The surface that this binder covers on its target, a DUF1508 domain-containing protein from Betaproteobacteria, is made of β-strands and their connecting loops. It mixes charged side chains with exposed backbone and small patches of leucine, tyrosine and proline. The binder is a 73-residue minibinder that lays two helices across it. None of these binders has been made or assayed, so all structures and effects on binding are predictions.

Target sequence: MSASFQLKKSVDGQFYFSLRAADGLSVLRSETYTTLASARNGIESVRKNAGTESRYAFEKSANGKSYFNLKAANGQIIGSSPLYADPNGAKQAADTVRHHAATAPVHDA

Starting binder: DDEGLSEEERELLAALQRMEDDLTAMYNNVGQELDRLELAGFAEEAARLDAILMRIYQRQRRRIREMIRRVRQ

Structure prediction before any mutation:
């Protein structure tokens, strides 16, 4: 139905999140955080930055596939997209973040 | 900054930065496959694998970042 954040825990107790599009597939995955509160702040950073076009850095992988990084105002990467076969896929994934991150609910694991 | 680095050091730094980007891209790609596994009805297995992959990814990423830091110091 709508995009949602998934708040997750690694086997060594670190927290991280992904943003899933309505089809259930992740378009953005975060770094790890040592506390749940920090991971929730990371989600809020995504919401804050998602509407700003200059925070998206579109890149090419070594195999020529397309992805993006979403950055905070200080240039730190908040999260990265999966690989897409062409730039259009990465742009569509970024559009999901841009249009939905601000209101996407958080689902705890 | 990279001032004061030899050309060989700059090339090594660029390669390490590319390695980190490639590692992250591969990890995120596997993450989408785990999303598909969940949609296929294997949610608990997908979640368990996701948690394991995150640990592996972060361990390897820390190693690359440490090498980058040492080249710059």
């Amino acid at each position: 139905m709508s995009a949602s954040f998934q708040l997750k825990k690694s086997v060594d107790g670190q927290f991280y999140f992904s943003l899933r599009a309505a089809d259930g597939l992740s378009v953005l995955r975060s770094e790890t955080y040592t506390t749940l509160a920090s991971a929730r702040n990371g989600i809020e950073s995504v919401r804050k930055n998602a509407g700003t076009e200059s925070r998206y850095a579109f890149e090419k992988s070594a195999n020529g596939k397309s992805y993006f990084n979403l950055k905070a105002a200080n240039g730190q990467i908040i999260g990265s997209s999966p690989l897409y076969a062409d730039p259009n896929g990465a742009k569509q994934a970024a559009d999901t973040v841009r249009h939905h991150a601000a209101t996407a609910p958080v689902h705890d694991a | 900054d990279d001032e004061g680095l030899s050309e060989e050091e700059r090339e090594l730094l660029a390669a390490l930065q590319r390695m980190e980007d490639d590692l992250t891209a591969m990890y995120n790609n596997v993450g989408q496959e785990l999303d598909r596994l969940e949609l296929a009805g294997f949610a608990e297995e997908a979640a368990r694998l996701d948690a394991i992959l995150m640990r592996i990814y972060q361990r390897q990423r820390r190693r690359i970042r440490e090498m980058i830091r040492r080249v710059r110091q």

In the starting model, binder helix 1 runs past target R20, L25, S26, R29 and the stretch from S80 to L83. Helix 2 meets target K8, S10 to D12, Y16, R29, E31 and T32. Each candidate is made from the template, the best design so far, and compared with it. Mutations always refer to the binder.

## Candidate 1: N28E + A51N

Binder N28, on helix 1, rests against target R29, S81 and P82 and hydrogen-bonds to the backbone of S80 and S81. Binder A51, on helix 2, touches target S10 and shares a backbone hydrogen bond with V11.

With N28E + A51N, the design is far less likely to bind, by the model, and the start remains the template. No reliable placement emerges. Glutamate cannot donate hydrogen bonds as the asparagine amide does, which may matter, but either mutation could be responsible.

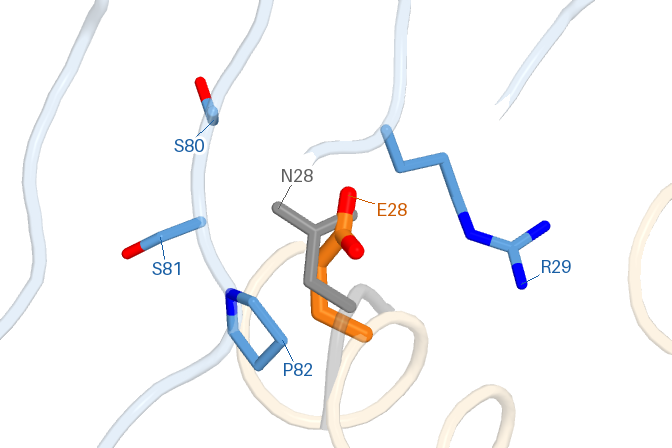
N28E beside target R29, S80, S81 and P82, with the old side chain gray, the new one orange and target residues blue. Dashes in these pictures mark polar contacts in a single prediction; a bond that most other predictions lack is treated as absent in the text.

## Candidate 2: D35Q + D50A

This pair neutralizes two binder aspartates. D35 forms a salt bridge with target R20, touches L25 and hydrogen-bonds to the side chain and backbone of S26. D50 pairs with target K8 and R29 and hydrogen-bonds to Y16.

The candidate is predicted to bind far worse and is dropped. The model cannot settle on a bound arrangement, plausibly because both helices lose a charge that complements the target's basic residues.

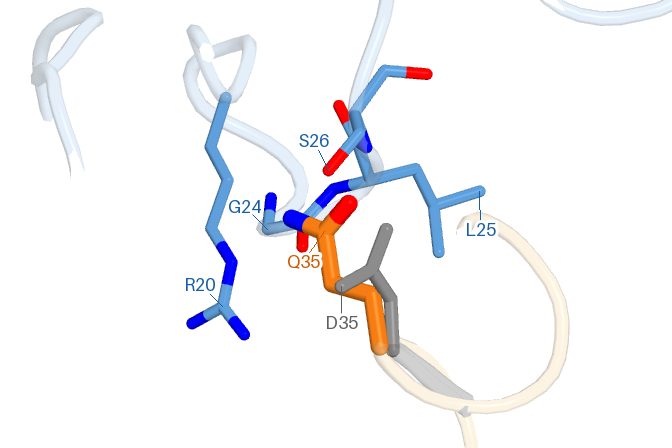
D35Q, overlaid on the template's pose, with target R20, G24, L25 and S26.

## Candidate 3: I52L + M54I

Both mutations exchange one hydrophobic side chain for another on helix 2. I52 only grazes target V11, while M54 lies against target S10, Y16 and T32.

Predicted binding is about the same, so the template stands. L52 and I54 reproduce the earlier contacts, suggesting that this patch accepts more than one aliphatic shape.

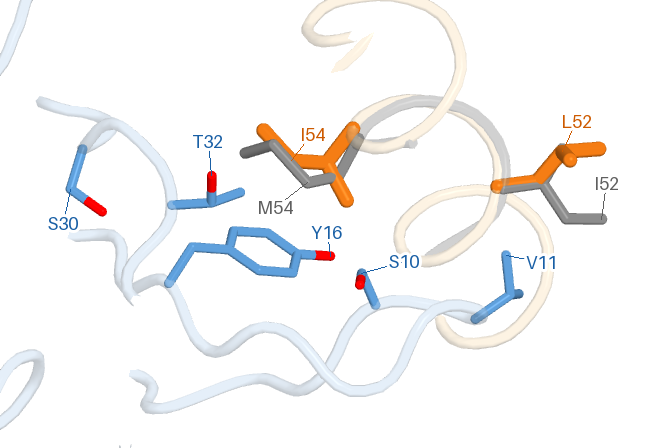
I52L + M54I near target S10, V11, Y16 and T32.

## Candidate 4: A51K + R61V

A long lysine replaces the alanine next to target S10 and V11. Valine replaces binder R61, the salt-bridge partner of target E31.

By the model, this candidate is about as likely to bind as the template, which is retained. K51 still touches target S10 but lacks the backbone bond to V11, and V61 hardly reaches target E31. Binder D22 gains contact with target S61 and A62. The lost interactions may be dispensable, or the gains may offset them.

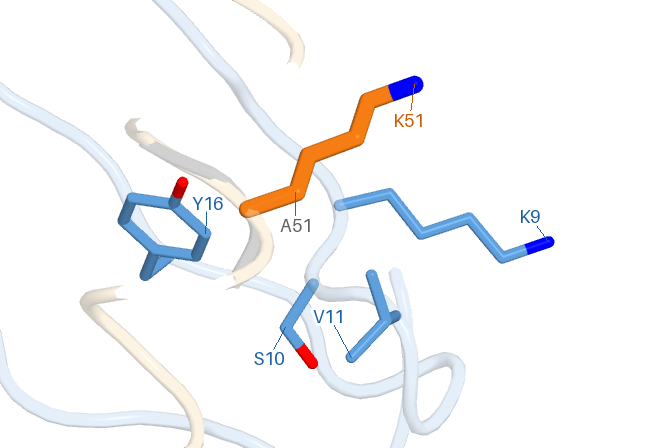
A51K with target K9, S10, V11 and Y16.

## Candidate 5: D50E + A51S

D50E lengthens the acid that engages target K8, Y16 and R29, and A51S adds a hydroxyl beside target S10 and V11.

The pair is predicted to bind worse and is not kept. E50 preserves both salt bridges, but the hydrogen bonds to target Y16 disappear, as does the backbone bond from position 51 to target V11. Keeping the charge appears insufficient when the local geometry changes.

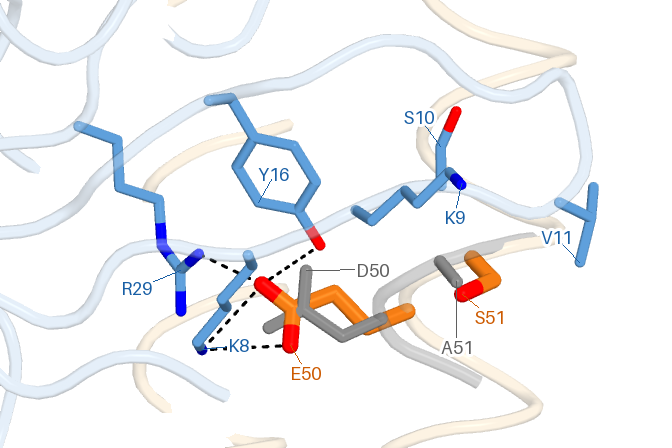
D50E + A51S among target K8, S10, V11, Y16 and R29.

## Candidate 6: D35P + M54I

Proline takes the place of D35, which contacts target R20, L25 and S26. M54I returns at the patch formed by target S10, Y16 and T32.

The model makes binding far less likely, offering no dependable complex, and the candidate is discarded. Since M54I is tolerated in candidate 3, suspicion falls on proline, which removes the carboxylate and tends to distort a helix.

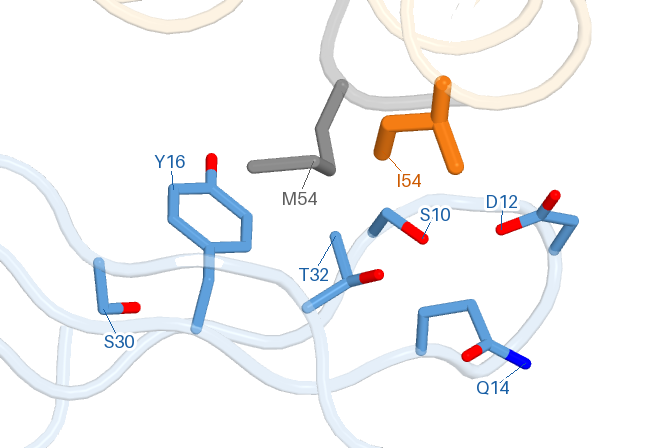
M54I with target residues including S10, Y16 and T32.

## Candidate 7: D50E + R61K

Both mutations conserve charge: one at D50, which faces target K8, Y16 and R29, and one at R61, which pairs with target E31.

Worse binding is predicted, leaving the template unchanged. All these salt bridges survive, along with a hydrogen bond to target Y16. However, position 50 loses its backbone hydrogen bond and its close fit against target K8 and Y16, and binder M54 leaves target S10. The longer acid may nudge helix 2 out of place.

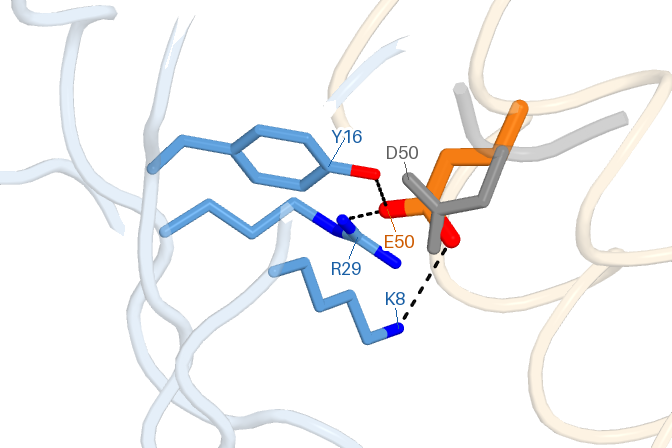
D50E facing target K8, Y16 and R29.

## Candidate 8: D50E + M54I

These two positions share target Y16. D50 also reaches target K8 and R29, and M54 also touches target S10 and T32.

This combination is less likely to bind, by the model, and is set aside. E50 keeps its salt bridges without hydrogen-bonding to target Y16, and I54 misses target S10. Given the neutral result of candidate 3, D50E is the likelier cause.

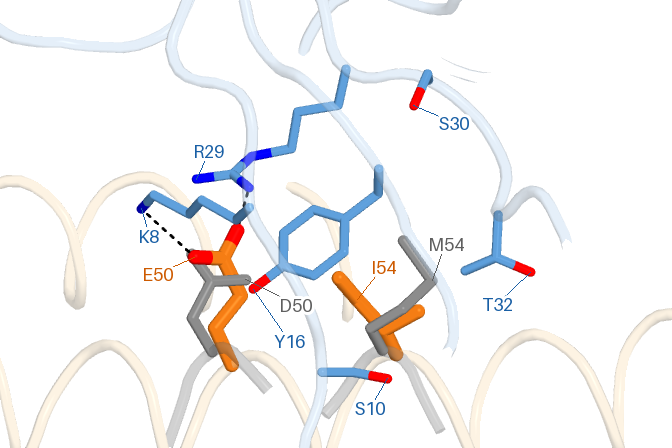
D50E + M54I with target K8, S10, Y16, R29 and T32.

## Candidate 9: Y27F + D50E

Binder Y27 leans on target R29 and hydrogen-bonds to it. Y27F removes its hydroxyl, while D50E extends the acid between target K8, Y16 and R29.

The design is predicted to bind worse, and neither mutation advances. F27 touches target R29 without the hydrogen bond, and binder D22 picks up target S61 and A62. E50 retains most contacts but lacks the backbone bond to target Y16. That loss is shared by candidates 5, 7 and 8, making it a plausible common cause.

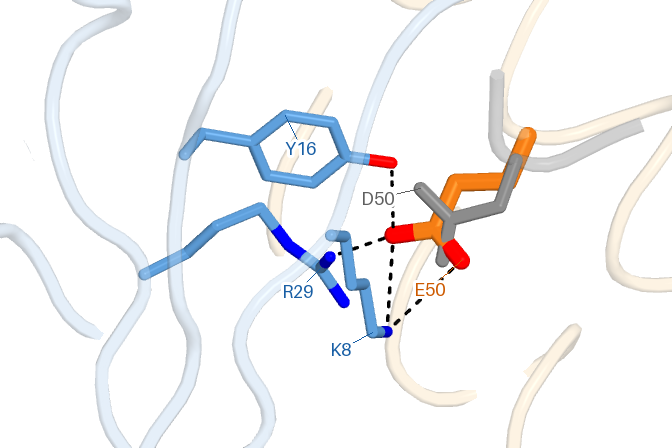
D50E and neighboring target residues K8, Y16 and R29.

## Candidate 10: D50L + I52N

Leucine replaces the aspartate held by target K8, Y16 and R29, and asparagine replaces the isoleucine that brushes target V11.

Binding becomes far less likely, by the model, so the template stays. There is no trustworthy structure to inspect, but a nonpolar side chain between two positive charges is probably a poor substitute for a carboxylate. I52N may also destabilize the binder's own helix.

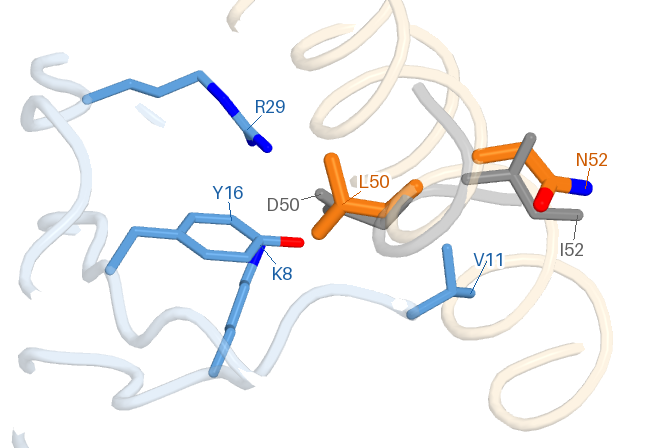
D50L + I52N, overlaid on the template's pose, with target K8, V11, Y16 and R29.

## Candidate 11: Q32I + Q58L

Two binder glutamines become hydrophobic. Q32 hydrogen-bonds to the backbone of target S26 and touches P82, while Q58 rests on target T32.

The prediction is for much worse binding, and the pair is rejected. The binder's position is left uncertain. Isoleucine cannot satisfy the target's exposed backbone as glutamine does, a reasonable explanation, although Q58L may contribute.

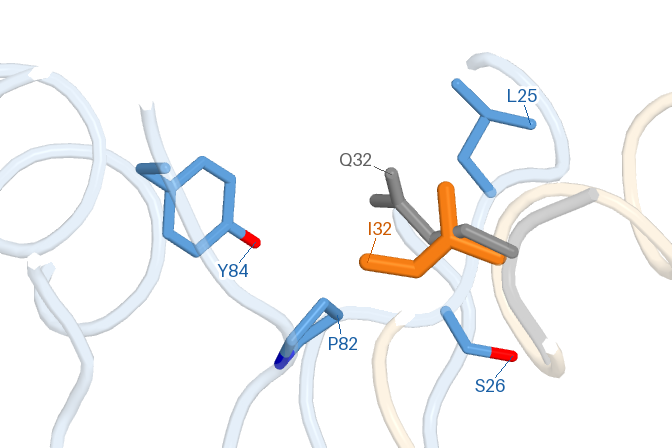
Q32I, overlaid on the template's pose, with target L25, S26, P82 and Y84.

## Candidate 12: E9Q + N29T

Both mutations lie on helix 1, where E9 has no consistent contact with the target and N29 sits against target L83.

The candidate is predicted to bind about equally well and is not adopted. Q9 finds no steady partner, while T29 hydrogen-bonds to the backbone of target L83. Binder D21 and D22 engage target Y67, and D22 also meets target S61. Meanwhile, packing is lost between binder D50 and target Y16 and between binder Q58 and target T32, so the changes may cancel.

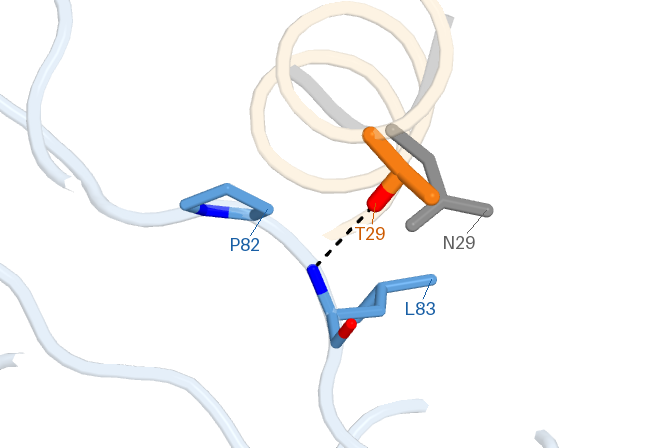
N29T beside target P82 and L83.

## Candidate 13: M54F + R55M

An aromatic ring replaces M54 over target S10, Y16 and T32. Next to it, methionine replaces R55, which lies along target V11 and D12.

The model rates this design less likely to bind, and it goes no further. F54 loses target S10, M55 keeps the arginine's contacts, and binder R59 gains a salt bridge with target D12. The rigid ring may fit poorly, or the charge at position 55 may be useful; the pair does not separate these possibilities.

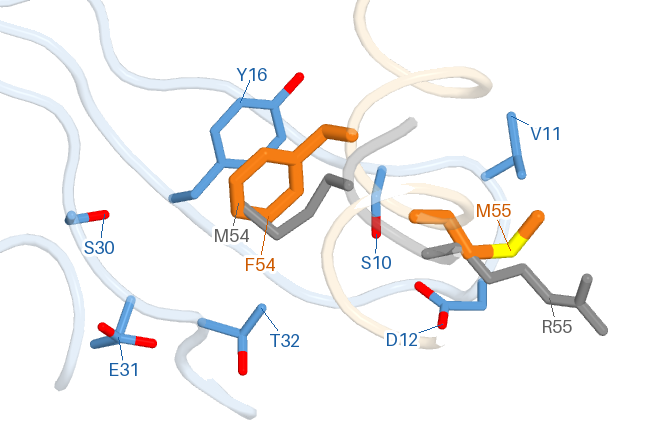
M54F + R55M with target S10, V11, D12, Y16 and T32.

## Candidate 14: Q32E + D50E

Glutamate goes into both positions. Q32 contacts target P82 and the backbone of S26, and D50 contacts target K8, Y16 and R29.

Predicted binding is far worse, with no credible docking, and the template holds. The drop exceeds those of the other D50E candidates, which implicates Q32E. Like isoleucine, glutamate lacks the amide hydrogen-bond donor that the target backbone may need here.

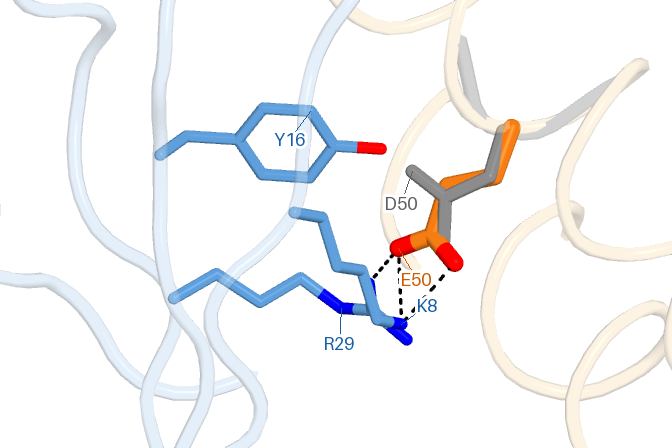
D50E shown against target K8, Y16 and R29.

## Candidate 15: I52V + R55K

These conservative mutations trim I52, at the fringe of target V11, and R55, which lies against target V11 and D12.

The model sees essentially no change in the likelihood of binding, and the template is kept. V52 and K55 make the same contacts as their predecessors. Lysine presumably supplies enough of arginine's length and charge.

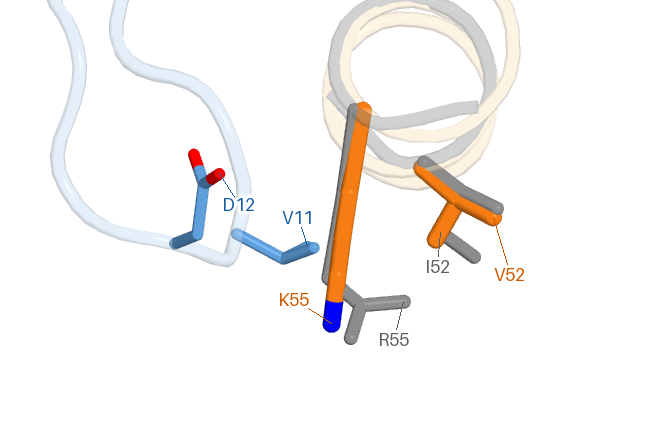
I52V + R55K near target V11 and D12.

## Candidate 16: A51L + I52V

A51L enlarges the residue that touches target S10 and bonds to the backbone of V11. I52V again shortens a side chain that skims target V11.

This candidate is predicted to bind far worse and is abandoned. It has no well-defined bound position. I52V is tolerated in candidate 15, pointing to A51L. Size alone cannot explain this, since lysine is accepted in candidate 4; perhaps branched leucine crowds the surface where a flexible lysine can bend away.

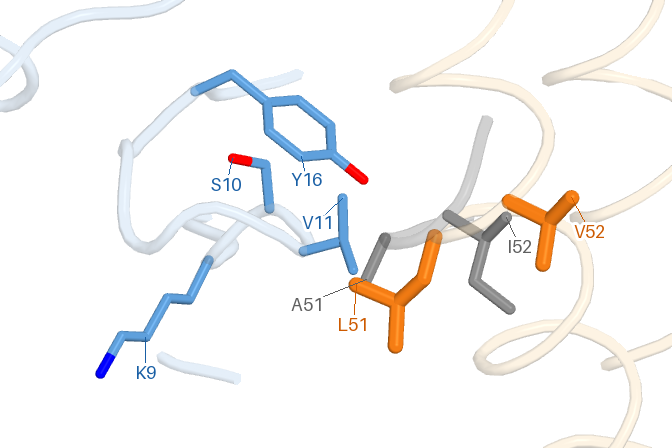
A51L + I52V with target K9, S10, V11 and Y16.

## Candidate 17: N29T + D35E

Threonine replaces N29 beside target L83, and D35E lengthens the acid that meets target R20, L25 and S26.

The design is more likely to bind, by the model, and becomes the template. T29 bonds to the backbone of target L83. E35 keeps the aspartate's interactions, fits closely against target R20 and S26, and adds a salt bridge to R29. Binder D22 gains target S61, while D50 and Q58 lose their packing against target Y16 and T32, respectively. Because candidate 12 carries N29T without a gain, glutamate's reach is the likelier explanation, though the two may cooperate.

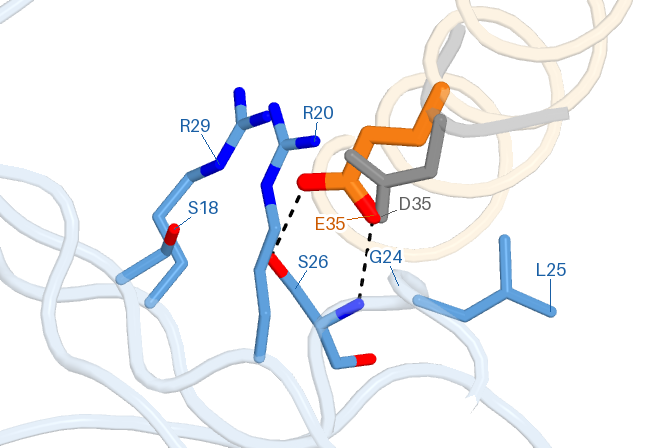
D35E among target R20, L25, S26 and R29.

## Candidate 18: R18K + D21R

In the new template, binder R18 forms a salt bridge with target E59 and hydrogen-bonds to the backbone of K60. D21, a turn along helix 1, scarcely reaches target Y67. They become lysine and arginine, respectively.

Far better binding is predicted, and both mutations join the template. K18 keeps the backbone bond, while R21 takes over the salt bridge and lies across target E59, Y67 and I77. Arginine probably suits this site by offering both a complementary charge and a long surface for packing, although neither mutation is tried alone. The gain comes despite binder D22 now sitting near the like charge of target E59.

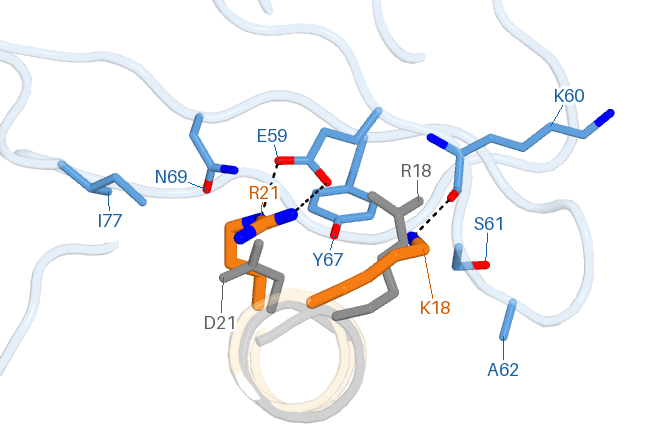
R18K + D21R with target E59, K60, Y67 and I77.

## Candidate 19: K18R + E35D

Two positions revert to their starting residues. K18 bonds to the backbone of target K60, and E35 fits against target R20, L25 and S26.

By the model, the result is far less likely to bind, so the template keeps K18 and E35. R18 makes no lasting contact. D35 retains the salt bridge and hydrogen bonds but loses packing against target R20 and S26. Contacts regained elsewhere, including binder D50 with target K8, do not compensate. The shorter acid may fit less well, and R18 may be redundant beside R21, but these modest contact changes do not fully explain so large a drop.

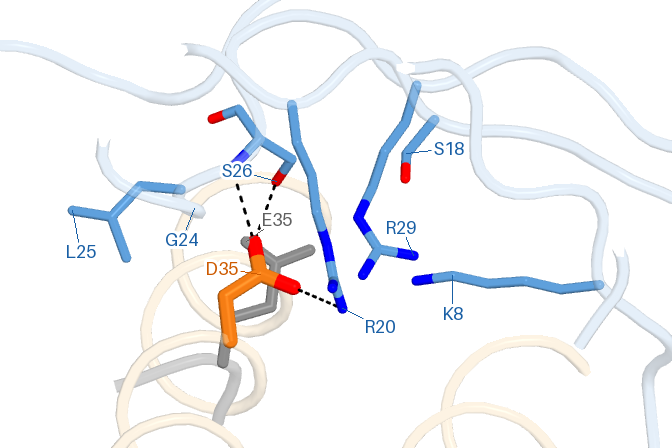
E35D with target residues including R20, L25, S26 and R29.

## What the predictions favor

The best design is candidate 18, which carries R18K + D21R + N29T + D35E. It has a confidently modelled interface and is predicted to bind far better than the start.

Final binder: DDEGLSEEERELLAALQKMERDLTAMYNTVGQELERLELAGFAEEAARLDAILMRIYQRQRRRIREMIRRVRQ

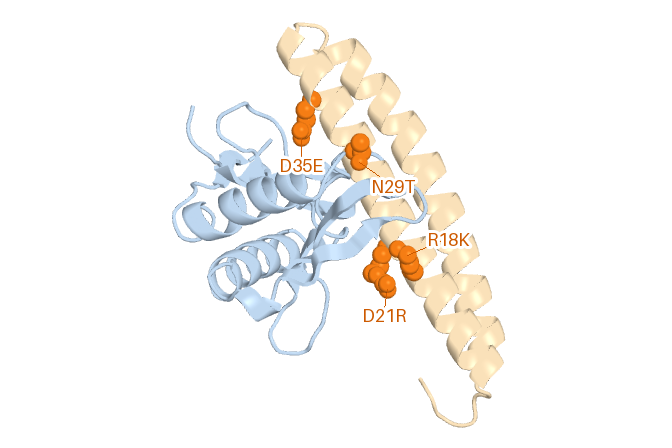
The whole final complex, with the target pale blue, the binder pale orange and side chains that differ from the start as orange spheres.

Helix 1 carries most of the final interface. The predictions favor lysine at binder position 18 together with arginine at 21, facing target E59, K60, Y67 and I77. Further along, they favor glutamate at 35 against target R20, L25 and S26, with binder E38 also pairing with R20. Between these charged ends, binder N28, T29 and Q32 hydrogen-bond to exposed target backbone, and neutral polar side chains appear to suit that role.

On helix 2, the predictions accept methionine or isoleucine at 54, arginine or lysine at 55, and conservative changes at 52. They favor aspartate at 50: every candidate replacing it is predicted to bind worse, although all derive from the starting binder and D50 is not among the final design's steady contacts.

The mutations to avoid, each judged only as part of a pair, are glutamate at 28 or 32, isoleucine at 32, glutamine or proline at 35, leucine at 51, and M54F together with R55M. Overall, the predictions favor side chains that match the target's charges at a suitable reach while keeping its exposed backbone hydrogen-bonded.